Designing a nanobody against a bacterial CARDB domain

The target is a bacterial CARDB domain-containing protein, possibly just one domain of it. The site spans several strands and their connecting loops, with acidic side chains beside a small hydrophobic patch.

Target sequence: MSATIVFDEQVTFVTDPMNPCAGGDFTVFWQEKNVGEDASTDYQDIFDLDDEGSGDSQSLSCDPLVPGQSAMRSLTFNLPAGDYRMSLVINGSGPIDLGNVIVGECSTAVQQ

Starting nanobody: EVQLVESGGGLVQAGGSLRLSCVASGITLSGRLLAWYRQPPGNERDWVATIVKDLTDYADSVKGRFTVSRDNAKNTLYLQMNSLEPEDTATYYCWDFRDDIWGQGTLVTVSS

Computed backbone of the complex, before any changes:
């Protein structure tokens, strides 16, 4: 018997702002749930953003979840323009593909 | 042509150690999300460890005993396995998240 923490597919993954631009902060949000029979201990999530070997990766120290408990998690990034593949590593399960986010150029200073 | 080739498996007594290697060709491993999985006989493939950039995470069953690392100069992923137990008996695979490439596996057998 153990804690099993999984990405909660019933809750939409989101970014804020929805259309991030280069040099601006954006925050990714996701939900995860303990579907196991035991409470977890403190654990780590890793969120990675990758554009052909460029990008950033951050870890998040997560408070324990009891069986059936969900938590909303977030991390803030600031990246250059690119098309980033997102992946999430939750302790107790392997990496999860969350698709791509495009970080564009900021609209007010569009280059000609 | 992209390939991942595992080596270093073998027969070892409980309490022993092994170091697995995964050599990549056709891709550069630096910066990639890489993982080790294992498949015990007659069972499904289980996540063991992940490394992405400078961050690592481990399945609870191997924390404190296993260490994942990468040598970028040799384009090689490692798994150092210490304090081996019979339950660690499995075929070990390395995996590249970005291109969804698996190695052929290397068998580890831990005898009591």
């Amino acid at each position: 018997m153990s804690a099993t923490i999984v990405f909660d597919e019933q809750v939409t993954f989101v970014t804020d702002p929805m259309n991030p631009c280069a040099g601006g902060d954006f925050t990714v949000f996701w939900q995860e749930k303990n579907v196991g029979e035991d409470a977890s201990t403190d654990y780590q999530d890793i969120f990675d953003l990758d554009d052909e070997g460029s990008g950033d990766s951050q870890s998040l120290s997560c408070d324990p979840l009891v069986p059936g408990q969900s938590a909303m998690r977030s991390l803030t990034f600031n990246l250059p323009a690119g098309d980033y593949r997102m992946s999430l590593v939750i302790n107790g399960s392997g990496p999860i593909d969350l698709g791509n986010v495009i970080v564009g150029e900021c609209s007010t200073a569009v280059q000609q | 042509e992209v390939q991942l080739v595992e080596s270093g498996g073998g027969l070892v007594q409980a309490g022993g150690s092994l170091r697995l290697s995964c050599v990549a060709s056709g891709i550069t491993l630096s910066g990639r999300l890489l993982a080790w999985y294992r498949q015990p006989p007659g069972n499904e493939r289980d996540w063991v460890a992940t490394i992405v950039k400078d961050l690592t995470d481990y399945a609870d069953s191997v924390k404190g005993r296993f260490t994942v690392s990468r040598d970028n100069a040799k384009n090689t992923l490692y798994l150092q396995m210490n304090s081996l137990e019979p339950e660690d008996t499995a075929t070990y695979y390395c995996w590249d998240f970005r291109d969804d490439i698996w190695g052929q596996g290397t068998l580890v057998t831990v005898s009591s």

Numbering runs sequentially along each chain, without an antibody scheme. Every structure and outcome here comes from computation, and none from experiment.

At the start, the nanobody's framework residue W47 covers target V89 and G92 to G94, while its L33 and W95 rest on target P95. CDR2 lies across target I46, D48 and S57, and CDR3 reaches target R85, S87 and D97. Each candidate is made from, and compared with, the working design, meaning the best so far. Mutations always refer to the nanobody.

1. D54G, in CDR2, comes out ahead in the prediction and is kept. Neither residue holds a steady contact with the target, but the neighboring binder K53 gains a salt bridge to target D50. Removing a negative charge near an acidic surface may help, as may glycine's flexibility.

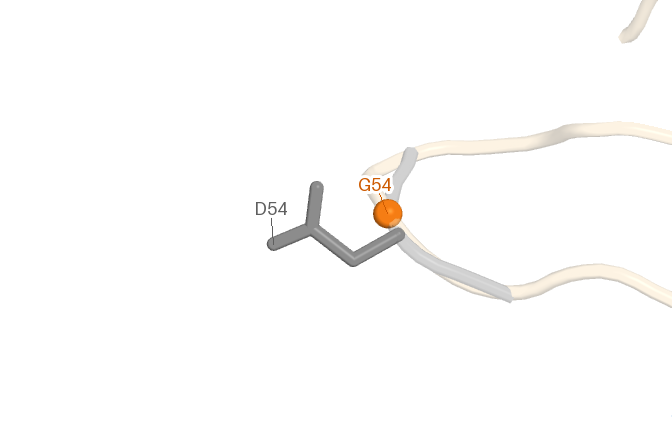
D54G, with the old residue in gray and the new in orange; target residues, blue in close-ups, are too distant to appear. Dashes in these pictures mark polar contacts in a single prediction; some don't hold up in repeat predictions, and the text doesn't count them.

2. A35W, in CDR1, brings a large predicted loss. Alanine only grazes target P95, whereas tryptophan presses against V89, G92, G94 and P95. Binder W47 and T50 both lose target V89, suggesting that the big ring displaces existing packing.

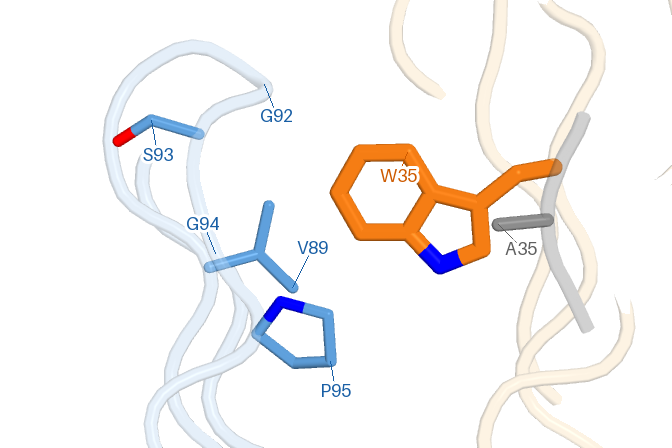
A35W beside target V89, G92, G94 and P95.

3. With V52K, in CDR2, predicted binding is sharply reduced. Valine sits against target D48, so lysine might seem a natural partner, but this candidate cannot be placed reliably on the target. There may be too little room for a long side chain.

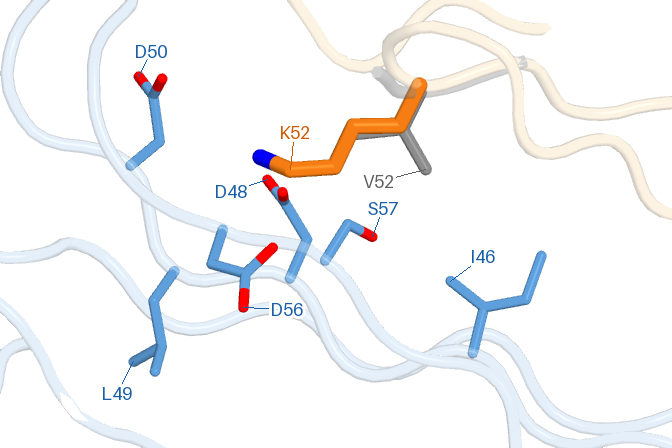
V52K laid onto the earlier design's pose, near target I46, D48 and S57.

4. D57Y, also in CDR2, falls far behind in the prediction. Aspartate lies against target Q44, while the tyrosine candidate's placement is too uncertain for contacts to explain the result.

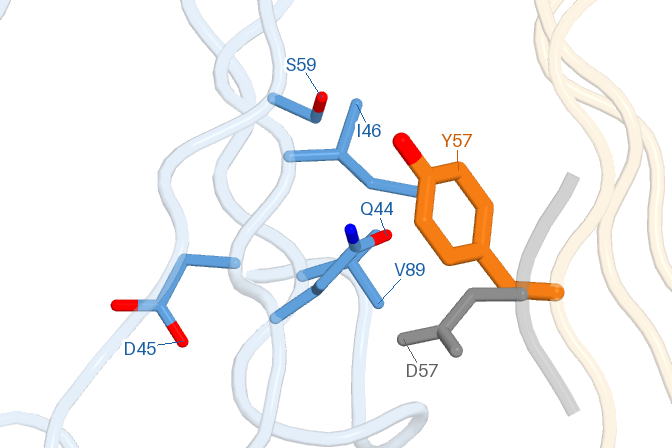
D57Y with target Q44, I46 and V89.

5. L33N, in CDR1, leaves predicted binding about the same and is not kept. Asparagine preserves leucine's contact with target P95 and adds a hydrogen bond to target S87. That bond may just repay the cost of taking a polar group out of water.

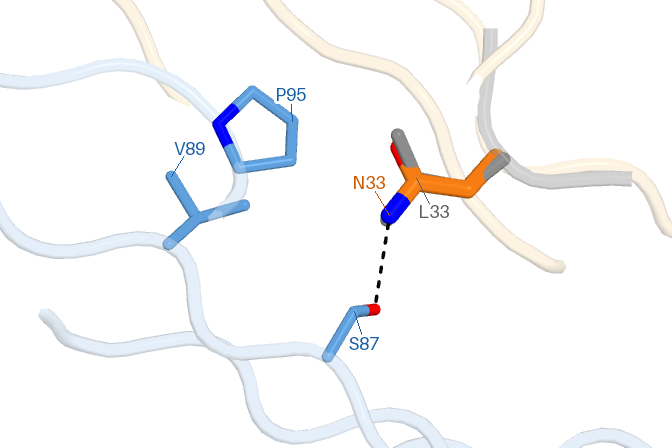
L33N near target S87, V89 and P95.

6. G31R, D57E and F97L, one in each CDR, together give a predicted gain and enter the working design. Where glycine hardly reaches the target, arginine hydrogen-bonds to the backbone of target G53 and G55. Position 57 shifts from target Q44 to V89, and leucine keeps phenylalanine's contact with target R85 while giving up S87 and D97. No single mutation can take the credit.

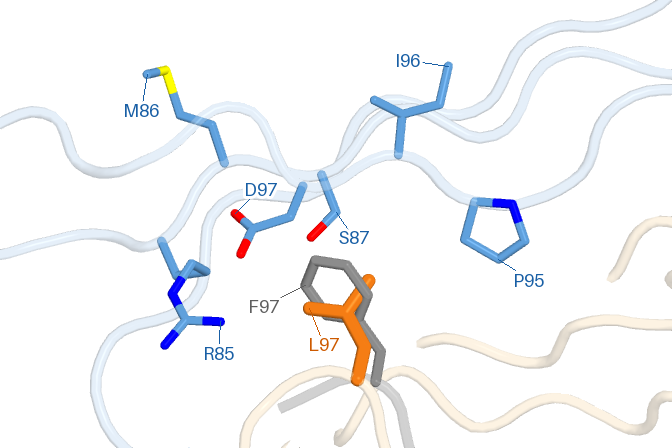
F97L with target R85, S87 and D97.

7. L33I produces a large predicted loss. Isoleucine still touches target P95 and also reaches D48, but binder W47 loses target V89 and P95, and binder R31 loses its bond to target G55. Branching next to the backbone, which leucine and asparagine both lack, may disturb the fit.

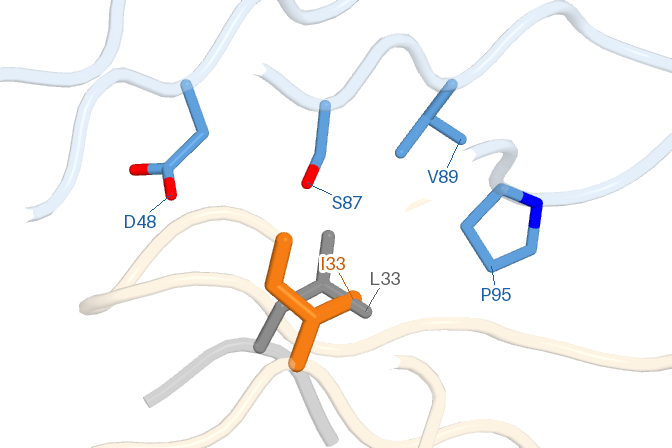
L33I among target D48, V89 and P95.

8. The candidate with K53N, E57Q and L97F comes out far behind in the prediction. Asparagine gives up lysine's salt bridges to target D48 and D50. Glutamine adds hydrogen bonds to the backbone of target Q44 and V89, and phenylalanine covers more surface than leucine, yet binder W47 slips off target V89 and P95. The cause cannot be pinned on one mutation.

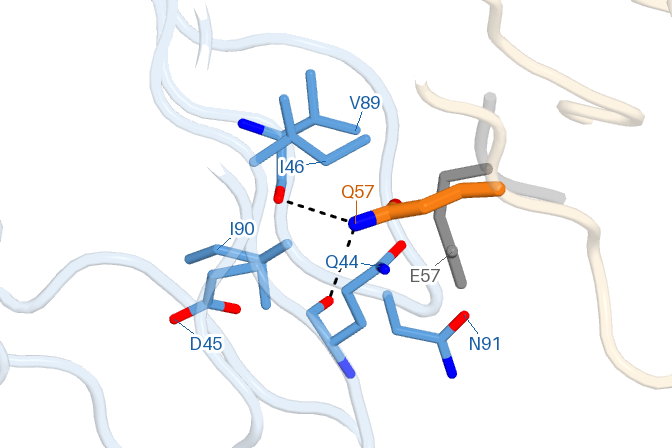
E57Q beside target Q44, I46, V89 and N91.

9. L97K, in CDR3, improves predicted binding and is carried forward. Leucine's contact with target R85 gives way to a salt bridge with target D97 and a hydrogen bond to target S87. Lysine probably suits this polar spot because its stem can still pack while its charged tip finds partners.

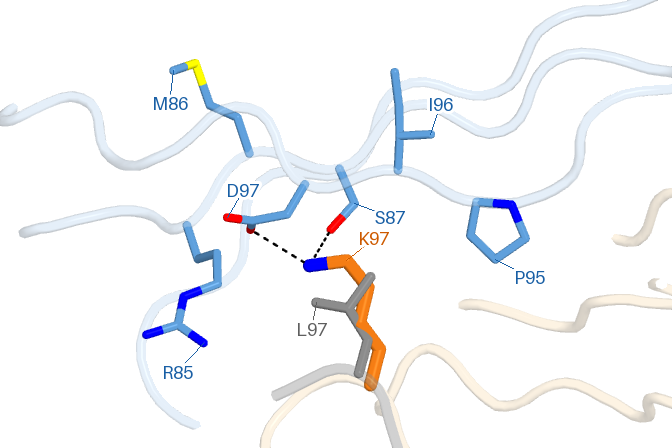
L97K with target R85, S87 and D97.

10. K53Y is a predicted loss. Tyrosine stays against target D56 and S57 and bonds to the backbone of G55, but the salt bridges to target D48 and D50 disappear. Binder T50 also loses target V89, so the ring's bulk may matter, perhaps more than the missing charge.

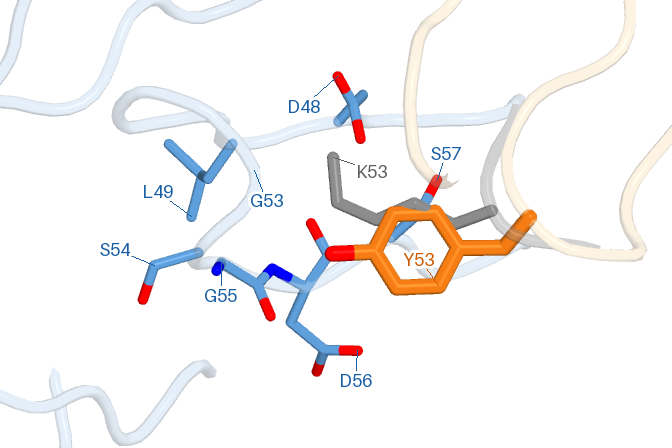
K53Y near target D48, G55, D56 and S57.

11. After T50V, in CDR2, predicted binding is essentially unchanged, and threonine stays. The similarly shaped valine keeps the contact with target V89 and adds P95, while binder T56 loses its backbone hydrogen bond to target Q44. Threonine's hydroxyl appears dispensable on this hydrophobic patch.

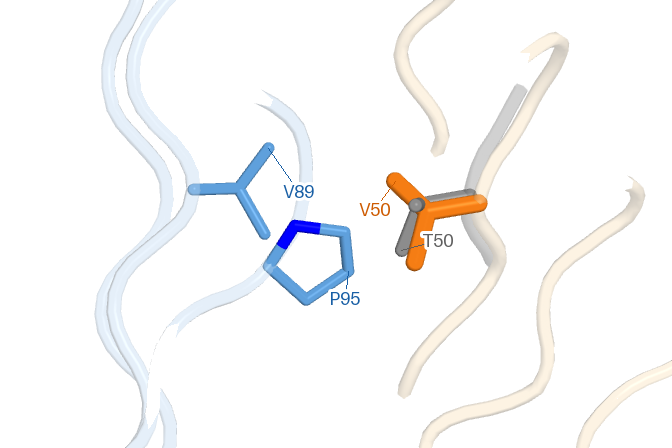
T50V beside target V89 and P95.

12. R31P comes out behind in the prediction. Proline touches target G53 but cannot replace arginine's hydrogen bonds to the backbone of G53 and G55. Either those lost bonds or a stiffer CDR1 could be responsible.

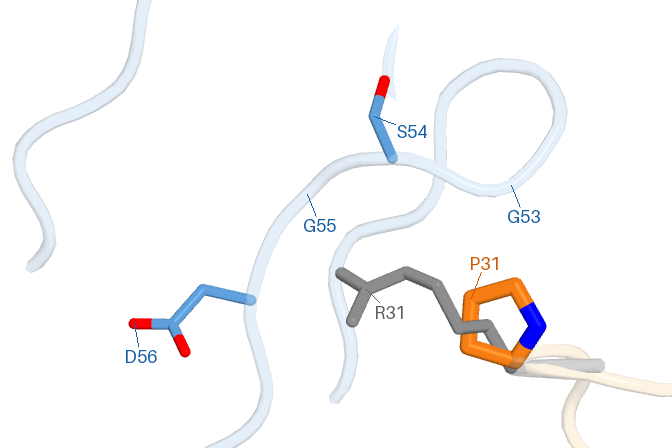
R31P alongside target G53 to D56.

13. T50Y greatly reduces predicted binding. Tyrosine retains target V89, adds G92 and P95, and bonds to the backbone of G94. Meanwhile binder W47 loses target G94 and P95, and binder T56 loses its bond to target Q44. As with A35W, a large ring seems to compete for the surface W47 occupies.

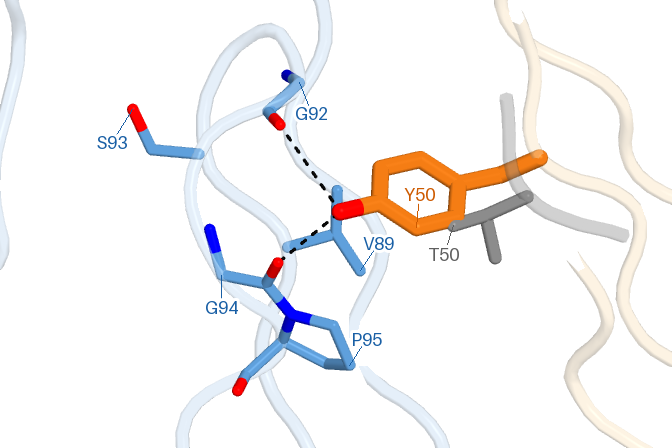
T50Y with target V89, G92, G94 and P95.

14. Combining T50D, K53Y and Y58E in CDR2 leads to a large predicted loss. Beforehand, threonine touches target V89, lysine pairs with target D48 and D50, and tyrosine brushes target N91. Afterward there is no dependable model of the complex. K53Y is unfavorable alone, and adding acids near an acidic target may compound that.

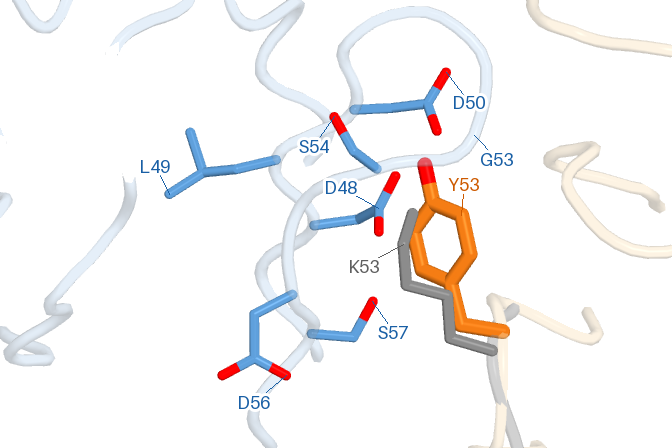
K53Y laid onto the earlier design's pose, near target D48, D50 and S57.

15. R31G, R32L and K97Y put the candidate far behind in the prediction. Glycine drops the bonds to target G53 and G55, and position 32 goes from no steady contact to a glancing one with G53. Tyrosine packs broadly and bonds to the backbone of target D97, but forfeits the salt bridge. Together the mutations strip away positive charge, which plausibly hurts against this acidic surface.

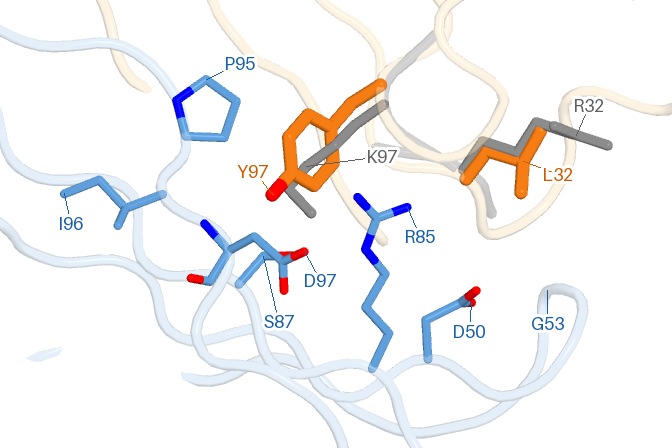
K97Y and R32L with target G53, R85, S87 and D97.

16. With K53Q, L55H and K97D, predicted binding is strongly reduced. Glutamine loses the salt bridges to target D48 and D50, while histidine keeps leucine's packing and adds hydrogen bonds to target S57 and S59. The new aspartate pairs with target R85 in place of target D97. Repulsion from that target aspartate may outweigh the new bonds, though the mutations' effects cannot be separated.

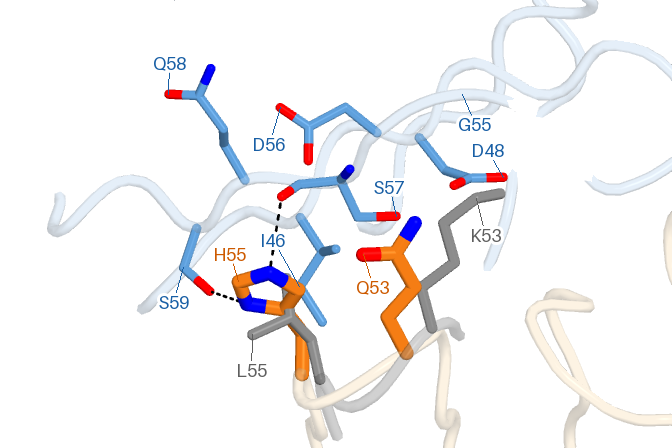
K53Q and L55H near target I46, D48, S57 and S59.

17. K53N on its own comes out about level in the prediction, so lysine remains. Asparagine trades the salt bridges to target D48 and D50 for a hydrogen bond to target S57. Those bridges therefore look replaceable, and their loss alone is unlikely to explain candidates 8 and 10.

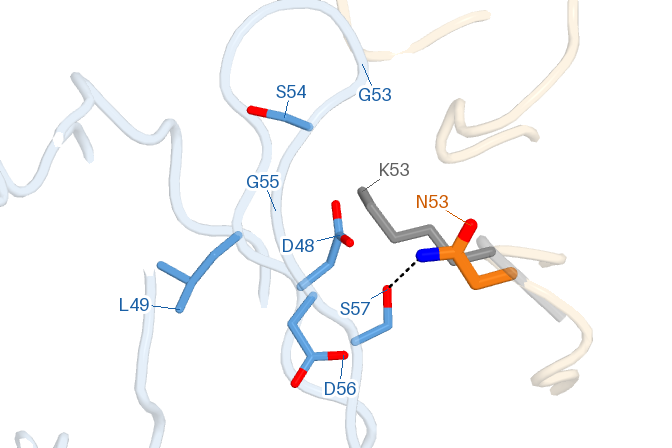
K53N beside target D48, D56 and S57.

18. R31E, V52T and K53R together make little difference to predicted binding and are not adopted. Glutamate touches target G53 without the former backbone bonds. Threonine stays on target D48 and adds hydrogen bonds to D48 and S57, while the new arginine exchanges lysine's salt bridges for a bond to the backbone of target G53. Gains and losses may be cancelling.

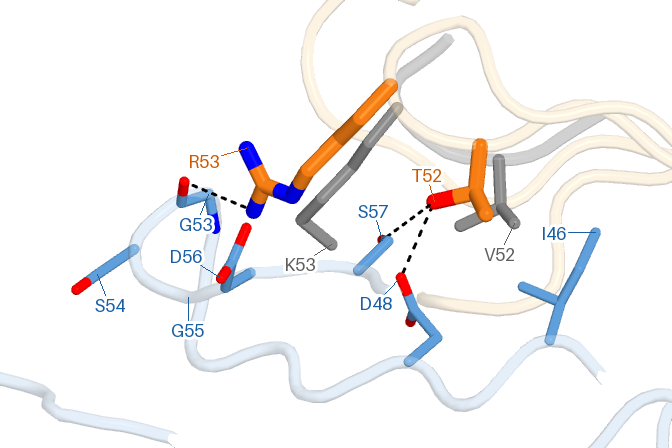
K53R and V52T with target D48, G53, D56 and S57.

The best design overall is candidate 9, which carries G31R, D54G, D57E and F97K and comes out far ahead of the start in the prediction. Its interface is modelled with confidence.

Final sequence: EVQLVESGGGLVQAGGSLRLSCVASGITLSRRLLAWYRQPPGNERDWVATIVKGLTEYADSVKGRFTVSRDNAKNTLYLQMNSLEPEDTATYYCWDKRDDIWGQGTLVTVSS

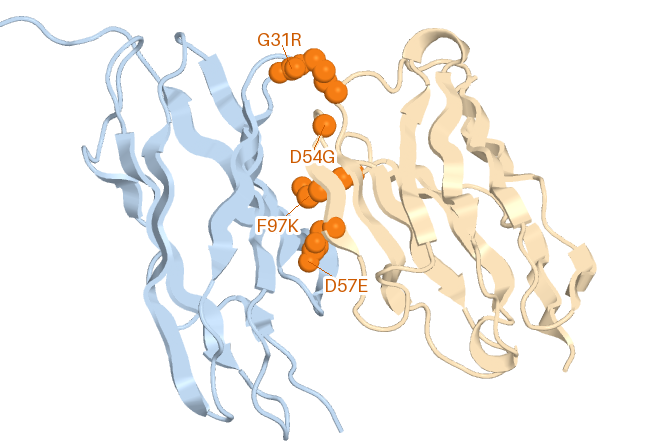
The final complex, with the target pale blue, the nanobody pale orange and the side chains that differ from the start as orange spheres.

The predictions favor a binder that covers the target's V89 and P95 patch without crowding it. Binder W47, L33, T50 and W95 do that job, and several large predicted losses coincide with W47 losing contacts. Position 50 suits a compact threonine or valine, and position 33 accepts leucine or asparagine.

Around that patch, they favor lysine at binder position 97, facing target S87 and D97, and glycine over aspartate at 54. Binder R31 bonds to the target's glycine-rich loop and binder E57 lies on target V89 and N91, though their benefit appears only in combination and R31 can be replaced alongside other changes. Binder position 53 takes lysine or asparagine about equally well.

The predictions argue against large rings at binder positions 35, 50, 53 and 57, isoleucine at 33, lysine at 52 and proline at 31. A new side chain's extra contacts are best weighed against what its neighbors lose.